# Substitutions in an antibody against a Rhodanobacteraceae phosphatase-like domain

The starting design was an antibody Fv set against a beta-lactamase hydrolase-like protein phosphatase-like domain-containing protein from Rhodanobacteraceae, possibly just one domain of it. All structures and binding changes here were computed, not measured.

Target: MNAYLPHQCCPENRLFCGGQPDEAQLADFAAAHPGGCVINLRPASETGDWDEAAVAKRLGLAYASVPVAGPQDLTQANAAAFARALEAHRGSPMLIHCATGQRVGALLALKAAWVDGCGTADALVAGRSGGLTALEPQVLDLLSRR

Starting design: VH: QVQLQESGPGLVKPSETLSLTCTVSGGSISSRDYYWGWIRQPPGKGLEWIGSISYSGNTYYNPSLKSRVTISVDTSKNQFSLKMNSMTAADTAVYYCARVLHYIRRRGRLYGINAFDYWGQGTLVTVSS VL: QSALTQPPSVSGAPGQRVAISCTGSSAIIGGPGGVHWYQQLPRTAPKLLIYGNSNRPSGVPDRFSGSQSGTSASLVITGLQPEDEADYFCQSVDAWLNDLVFGTGTKVTVL

In silico complex, binder last:
Amino acid sequence: MNAYLPHQCCPENRLFCGGQPDEAQLADFAAAHPGGCVINLRPASETGDWDEAAVAKRLGLAYASVPVAGPQDLTQANAAAFARALEAHRGSPMLIHCATGQRVGALLALKAAWVDGCGTADALVAGRSGGLTALEPQVLDLLSRR
Amino acid sequence: QVQLQESGPGLVKPSETLSLTCTVSGGSISSRDYYWGWIRQPPGKGLEWIGSISYSGNTYYNPSLKSRVTISVDTSKNQFSLKMNSMTAADTAVYYCARVLHYIRRRGRLYGINAFDYWGQGTLVTVSS
Amino acid sequence: QSALTQPPSVSGAPGQRVAISCTGSSAIIGGPGGVHWYQQLPRTAPKLLIYGNSNRPSGVPDRFSGSQSGTSASLVITGLQPEDEADYFCQSVDAWLNDLVFGTGTKVTVL
Repeated sequence: MNAYLPHQCCPENRLFCGGQPDEAQLADFAAAHPGGCVINLRPASETGDWDEAAVAKRLGLAYASVPVAGPQDLTQANAAAFARALEAHRGSPMLIHCATGQRVGALLALKAAWVDGCGTADALVAGRSGGLTALEPQVLDLLSRR
Repeated sequence: QVQLQESGPGLVKPSETLSLTCTVSGGSISSRDYYWGWIRQPPGKGLEWIGSISYSGNTYYNPSLKSRVTISVDTSKNQFSLKMNSMTAADTAVYYCARVLHYIRRRGRLYGINAFDYWGQGTLVTVSS
Repeated sequence: QSALTQPPSVSGAPGQRVAISCTGSSAIIGGPGGVHWYQQLPRTAPKLLIYGNSNRPSGVPDRFSGSQSGTSASLVITGLQPEDEADYFCQSVDAWLNDLVFGTGTKVTVL
């Protein structure tokens, strides 16, 4: 009973990837994983009045933002920013999410290829471990340009 | 037995703001598993999603309408509302409110669905001078 | 305009099988929540018929079935009956933003 996110995947121990959590799900994560971090890929303009940073702060969670609004933001700069956010919280439990989980899977694949130097096949395995499905063709297209 | 009922004016003048309210009965708007949505259908045409909102204010808007649309929730009245600015004749449509089955829970897993499982009867809004 | 395309109409005689396609990008058709289908009888609100590609809500006859493969989803009606004459819409989400997208609609005529 450890579903903190819709469509949750756990590519590594204490690394949770998926879609948008509600406040109760964030509270469940905070209780089970003291010192945990939320990494949100949704731009603030996407969420209306929902202030996730404030919710995370009240729950004692660290909070990072790596906004990816659409395909134009699947860039080397954002893969690097995502890698930096992961490194900044290495050793802590991490809850990484967007609206559906697909942008998370995409950035995991792009980080593997463009930051970690993996080949395309290993990069797609990394993406799939984080839940990449619907956006995989777009990721493959980006990776084929290298 | 959740029921949804739209209310508001049936006639709006061009450039004015449409304001509709959906009253939910037979269930609570404060459910974690549901969002509450607005959909429209011009006469003889297809369905267009306008936007959706959770009881806690998390919203999704159709990008083509986002600049003109505000959806809000009033949990104390078990209601949610639509405001749409700058109405034109092209906005003449039947407006539906609906419950969005946002999540389902199965075997300890959480699945995002986003289907409309209960609909109001719809209200015709005509934009005419 | 819709990113999910359906044929404008299909027809069949009573007892026959009809299929309705719904096509779009993999970001919409292949989304993790699946494709949903609605029946809209004349002058009524739509009714959920299939969700998550293939699941029937309680009360929907088993002659309605759904599937998804690649960039296409399909609603199949077997044993077509006069009361099945209606408009049918697919719907899914854009996997990017969770934007809800309806198909263009298909009128089913029972001959």

Numbering is sequential along each chain. H: and L: mark heavy- and light-chain residues, and unprefixed residues belong to the target.

CDR-H3 ran along Leu5 to Gln8, while CDR-H2 rested on Arg42 and Trp50. From CDR-L3, L:Trp96 nestled among Gly70, Pro71, Leu74, Arg103, Leu135 and Gln138. Each step modified the best design so far, the incumbent.

## Step 1: L:Gly31 to Ala, L:Leu97 to Asn

L:Gly31 grazed Ala134, and L:Leu97 packed against Glu46. The model predicted greatly improved binding for the pair, which entered the incumbent.

L:Ala31 still grazed Ala134, and L:Asn97 only brushed Glu46, so contacts do not explain the gain. Alanine may have steadied its loop, or a polar amide may have suited the acidic neighbour better than leucine.

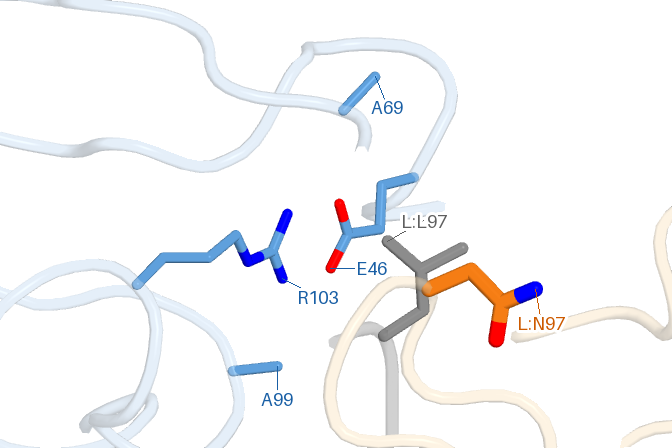
L:Leu97 to Asn near Glu46, Ala69, Ala99 and Arg103, with the old side chain gray, the new one orange and target residues blue. Here and below, any dashes link polar atoms that lie close in one sampled model; the description keeps to bonds found in a majority of the models.

## Step 2: H:Thr59 to Ile, H:Tyr111 to Val, L:Ser26 to Gly

H:Thr59 hydrogen-bonded to Asp49, H:Tyr111 lay against His7, and L:Ser26 bonded to the Ala134 backbone. With these substitutions, predicted binding was poorer, and the incumbent stood.

All three replacements barely reached the target, and L:Pro32 lost its packing on Thr100. Removing the hydroxyls that probably supplied the hydrogen bonds is a plausible cause, though no substitution was tested alone.

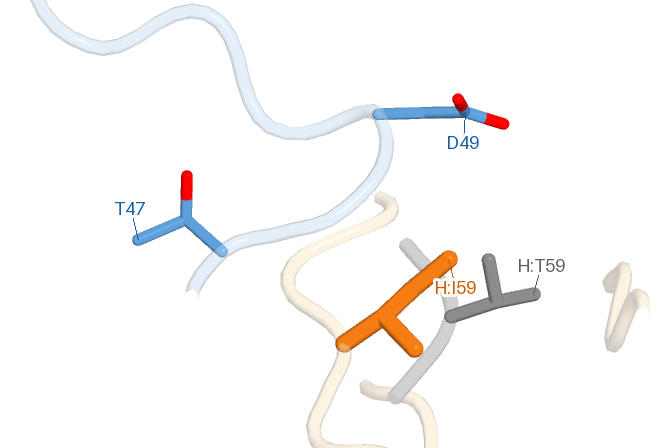
H:Thr59 to Ile beside Thr47 and Asp49.

## Step 3: H:Gly108 to Ser, L:Ser26 to Asn, L:Gly30 to Met

H:Gly108 skimmed Met1 and Ala3, L:Ser26 held the Ala134 backbone, and L:Gly30 skimmed Thr133 and Ala134. The computed comparison favored the variant, and all three were kept.

L:Asn26 preserved the bond and reached Gln138 with another, while L:Met30 covered Ala134. H:Ser108 remained peripheral. Elsewhere, the L:Asn97 backbone bonded to Arg42 and L:Ala95 left Gln102. The longer CDR-L1 side chains probably helped, but their shares cannot be separated.

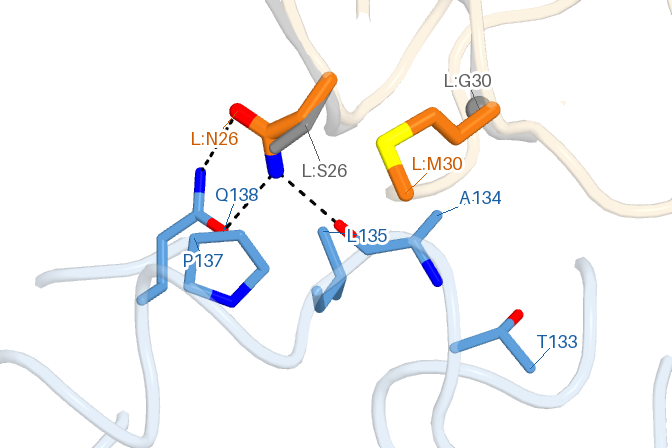
L:Ser26 to Asn and L:Gly30 to Met near Thr133, Ala134 and Gln138.

## Step 4: H:Tyr111 to Phe

H:Tyr111 packed against His7. The model reported essentially unaltered binding, so tyrosine stayed.

Phenylalanine made the same contact, suggesting that the hydroxyl contributed little.

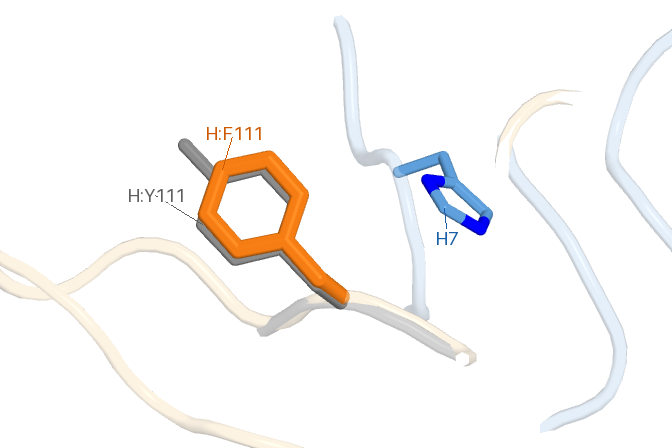
H:Tyr111 to Phe beside His7.

## Step 5: L:Asn98 to Gly

L:Asn98 rested on Thr100. With glycine there, binding was expected to be better, and the variant became the incumbent.

L:Gly98 merely brushed Arg42 and Ala99, and L:Ala95 lost its backbone bond to Thr100. CDR-H2, however, gained contacts: H:Thr59 bonded to the Asp49 backbone, H:Tyr60 packed on Thr47, and H:Tyr61 on Gly48. Removing the side chain may have let the heavy chain settle against this loop.

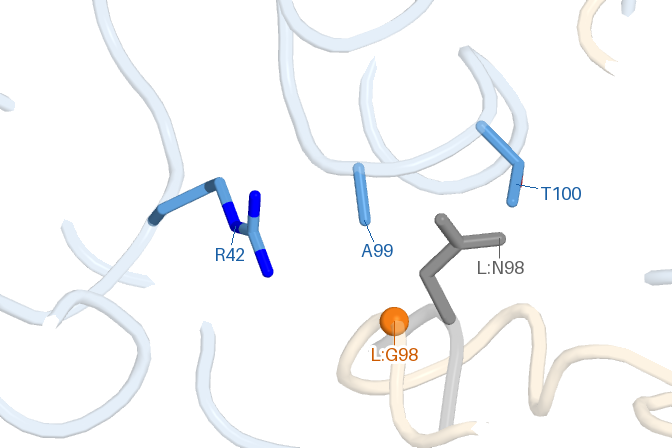
L:Asn98 to Gly near Arg42, Ala99 and Thr100.

## Step 6: H:Tyr111 to His, H:Gly112 to Ala

H:Tyr111 now only grazed His7, to which the H:Gly112 backbone was hydrogen-bonded. Predicted binding tied with the incumbent's, and neither substitution was kept.

H:His111 remained marginal, while H:Ala112 kept the bond and packed on Pro6 and His7. L:Ala95 regained its Thr100 bond, but H:Tyr55 came off Asp22, so gains and losses may have cancelled.

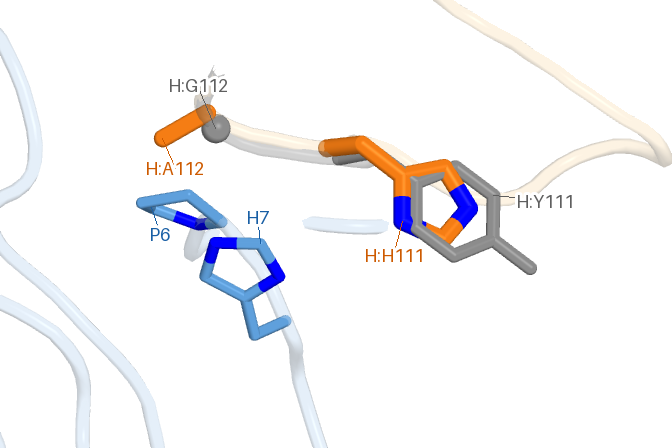
H:Gly112 to Ala and H:Tyr111 to His beside Pro6 and His7.

## Step 7: H:Asn58 to Arg, H:Thr59 to Asp, L:Gly33 to Thr

H:Asn58 leaned on Trp50, H:Thr59 bonded to the backbones of Gly48 and Asp49, and L:Gly33 skimmed His7. The model indicated little change in binding, and the incumbent remained.

H:Asp59 preserved the bonds, and L:Thr33 still only skimmed His7. H:Arg58 added packing on Gln20 but approached Arg42, whose like charge may have offset any benefit. H:Tyr55 again left Asp22.

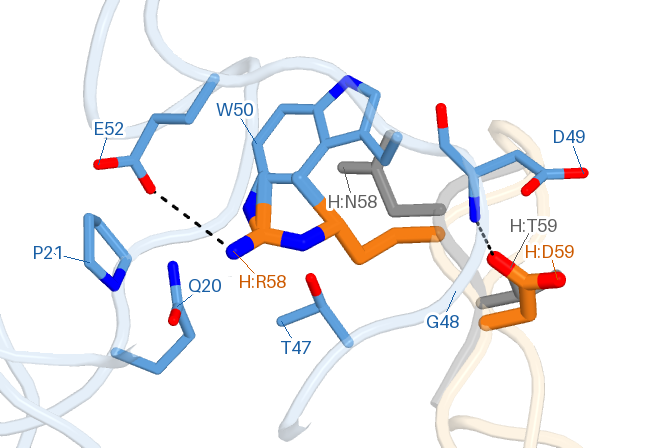
H:Thr59 to Asp and H:Asn58 to Arg near Gln20, Gly48, Asp49 and Trp50.

## Step 8: H:Arg32 to Gln

H:Arg32 packed on Ala24 and, in the incumbent, formed a salt bridge with Asp28. With glutamine, predicted binding was comparable, and arginine was retained.

H:Gln32 scarcely touched Asp22 and Ala24. The lost bridge was apparently worth little, as is common where water competes for the charges.

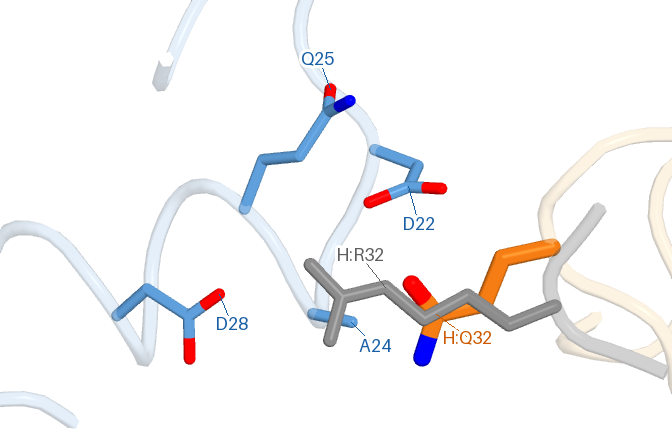
H:Arg32 to Gln near Asp22, Ala24 and Asp28.

## Step 9: H:Thr59 to Ser, H:Leu110 to Tyr

H:Thr59 gripped the Gly48–Asp49 backbone, while H:Leu110 covered Leu5 and Pro6 and paired backbone to backbone with His7. The computed comparison was a draw, leaving the incumbent in place.

H:Ser59 kept its bonds and added a backbone bond to Trp50. H:Tyr110 packed on Ala3, Leu5 and Gln25, still paired with His7. Preserved hydrogen bonding may explain the tolerance.

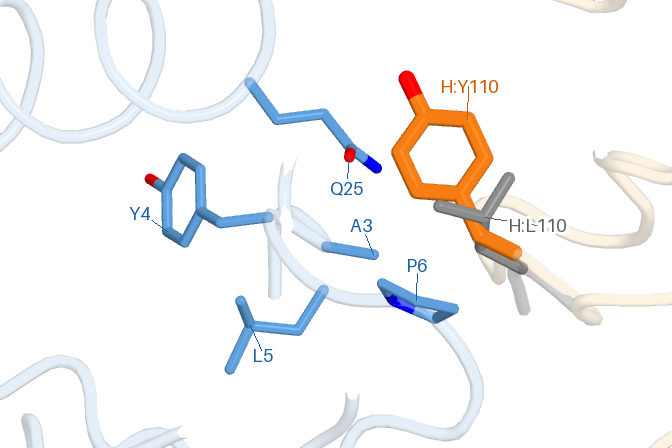
H:Leu110 to Tyr near Ala3, Leu5, Pro6 and Gln25.

## Step 10: H:Leu110 to Lys

The same leucine, lying over Leu5 and Pro6, was replaced alone. The model again gave about the same binding, and leucine stayed.

H:Lys110 turned to Ala3, packing there and bonding to its backbone, while H:Tyr103 lost its Gln20 bond. The His7 pairing survived with leucine, tyrosine and lysine, suggesting that the main chain mattered more than the side chain.

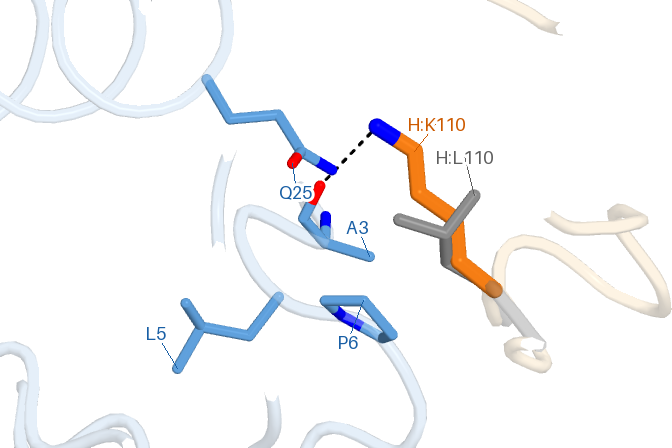
H:Leu110 to Lys near Ala3, Leu5 and Pro6.

## Step 11: H:Asn58 to Gly, H:Tyr103 to Asn

H:Asn58 lay on Trp50. H:Tyr103 packed on Pro6 and Gln25 and hydrogen-bonded to Gln25 and the Gln20 backbone. Binding was expected to be similar, and the pair was not adopted.

Both smaller residues all but lost touch with the target. The contacts do not explain why this cost so little.

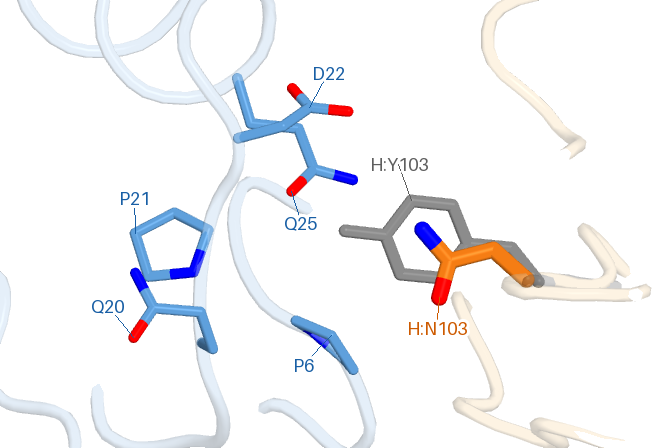
H:Tyr103 to Asn near Pro6, Gln20 and Gln25.

## Step 12: H:Tyr103 to His, H:Tyr111 to Arg

H:Tyr103 spanned Pro6, Gln20 and Gln25, while H:Tyr111 grazed His7. Neither variant nor incumbent had a predicted advantage, so both tyrosines stayed.

H:His103 made only glancing contacts, as did H:Arg111. Together with the previous step, this suggested that H:Tyr103 was less important than it looked.

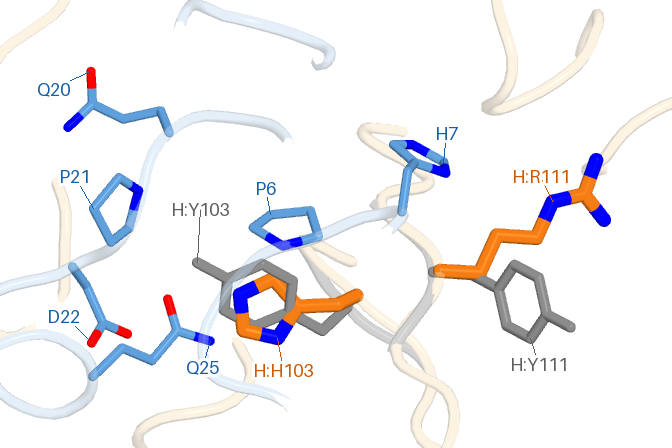
H:Tyr103 to His and H:Tyr111 to Arg near Pro6, His7, Gln20 and Gln25.

## Step 13: L:Gly33 to Gln, L:Val93 to Ile

L:Gly33 skimmed His7, and L:Val93 skimmed Thr100. The model showed no clear shift in binding, and the incumbent held.

Both larger residues packed on Thr100. As in step 5, predicted binding did not follow contact with this threonine.

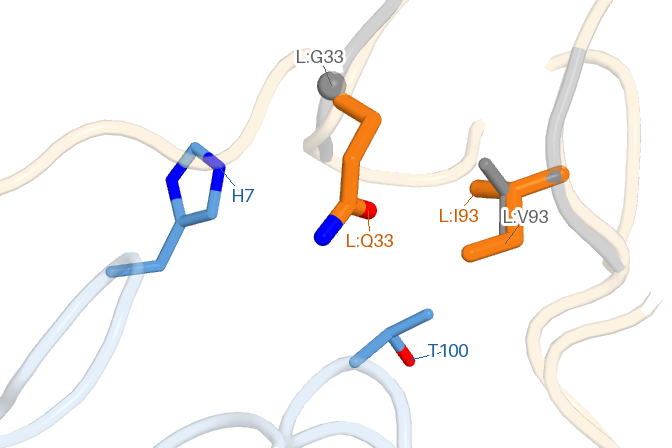
L:Gly33 to Gln and L:Val93 to Ile near His7 and Thr100.

## Step 14: H:Tyr35 to Glu, H:Ser56 to Leu

H:Tyr35 brushed Asp22, and H:Ser56 brushed Glu23. With both replaced, computed binding was comparable, and neither substitution was carried forward.

H:Glu35 found no stable partner, H:Leu56 only grazed Glu23 and Ala24, and H:Tyr55 left Asp22. These positions were probably too peripheral to matter much.

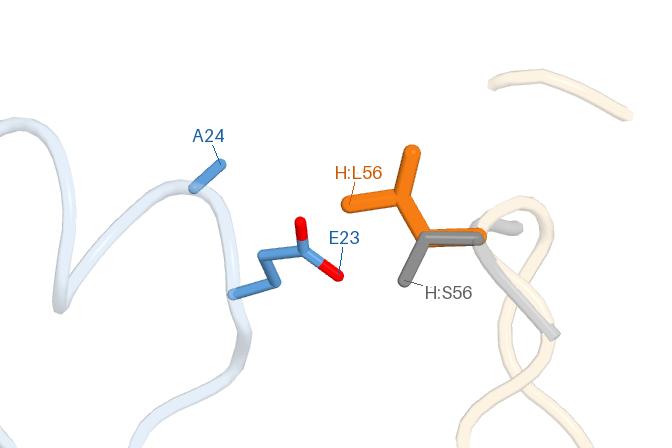
H:Ser56 to Leu beside Glu23 and Ala24.

## Step 15: H:Tyr60 to Leu, H:Gly112 to Val, L:Ala95 to Thr

H:Tyr60 packed on Gln20 and Thr47, H:Gly112 bonded to His7, and L:Ala95 had returned to Gln102. The predicted advantage went to the incumbent, which was retained.

H:Val112 kept its bond and packed on Pro6, L:Thr95 added Thr100, and H:Arg32 swapped Asp28 for Asp22. But H:Leu60 barely reached the target, H:Tyr61 left Gly48, and H:Lys66 lost its bond to the Thr47 backbone. Loosening around that loop was a likely cause, although the substitutions were not separated.

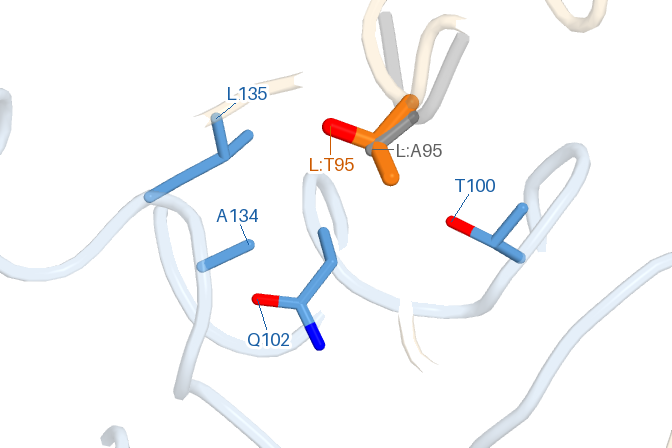
L:Ala95 to Thr near Thr100, Gln102, Ala134 and Leu135.

## The resulting design

The best design came from step 5 and carried H:Gly108 to Ser, L:Ser26 to Asn, L:Gly30 to Met, L:Gly31 to Ala, L:Leu97 to Asn and L:Asn98 to Gly. It was predicted to bind far better than the start, with a confidently modelled interface.

Final design: VH: QVQLQESGPGLVKPSETLSLTCTVSGGSISSRDYYWGWIRQPPGKGLEWIGSISYSGNTYYNPSLKSRVTISVDTSKNQFSLKMNSMTAADTAVYYCARVLHYIRRRSRLYGINAFDYWGQGTLVTVSS VL: QSALTQPPSVSGAPGQRVAISCTGSNAIIMAPGGVHWYQQLPRTAPKLLIYGNSNRPSGVPDRFSGSQSGTSASLVITGLQPEDEADYFCQSVDAWNGDLVFGTGTKVTVL

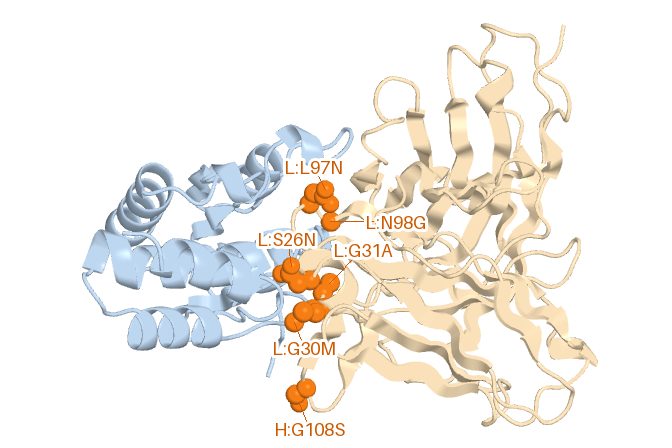
The whole final complex, with the target pale blue, the binder pale orange and side chains that differ from the start as orange spheres.

## What the target wants

The predictions favored a close fit to the Thr47–Asp49 loop, with a small hydrogen-bonding side chain at H:59, tyrosine at H:60 and glycine at L:98. Near Ala134 and Gln138 they favored an amide at L:26 and hydrophobic cover at L:30. The largest gain paired alanine at L:31 with a polar residue at L:97, beside Glu46.

L:Trp96 made extensive contacts but was never varied, so its importance remains inferred. His7 was held through the backbones of H:110 and H:112, and the side chains at H:32, H:103 and H:110 proved replaceable.

Extra bulk against Thr100 brought no predicted reward. The predictions argued against combinations that stripped hydrogen-bonding side chains from H:59 and L:26, or that put aliphatic residues at H:59 or H:60 and loosened the hold on that loop.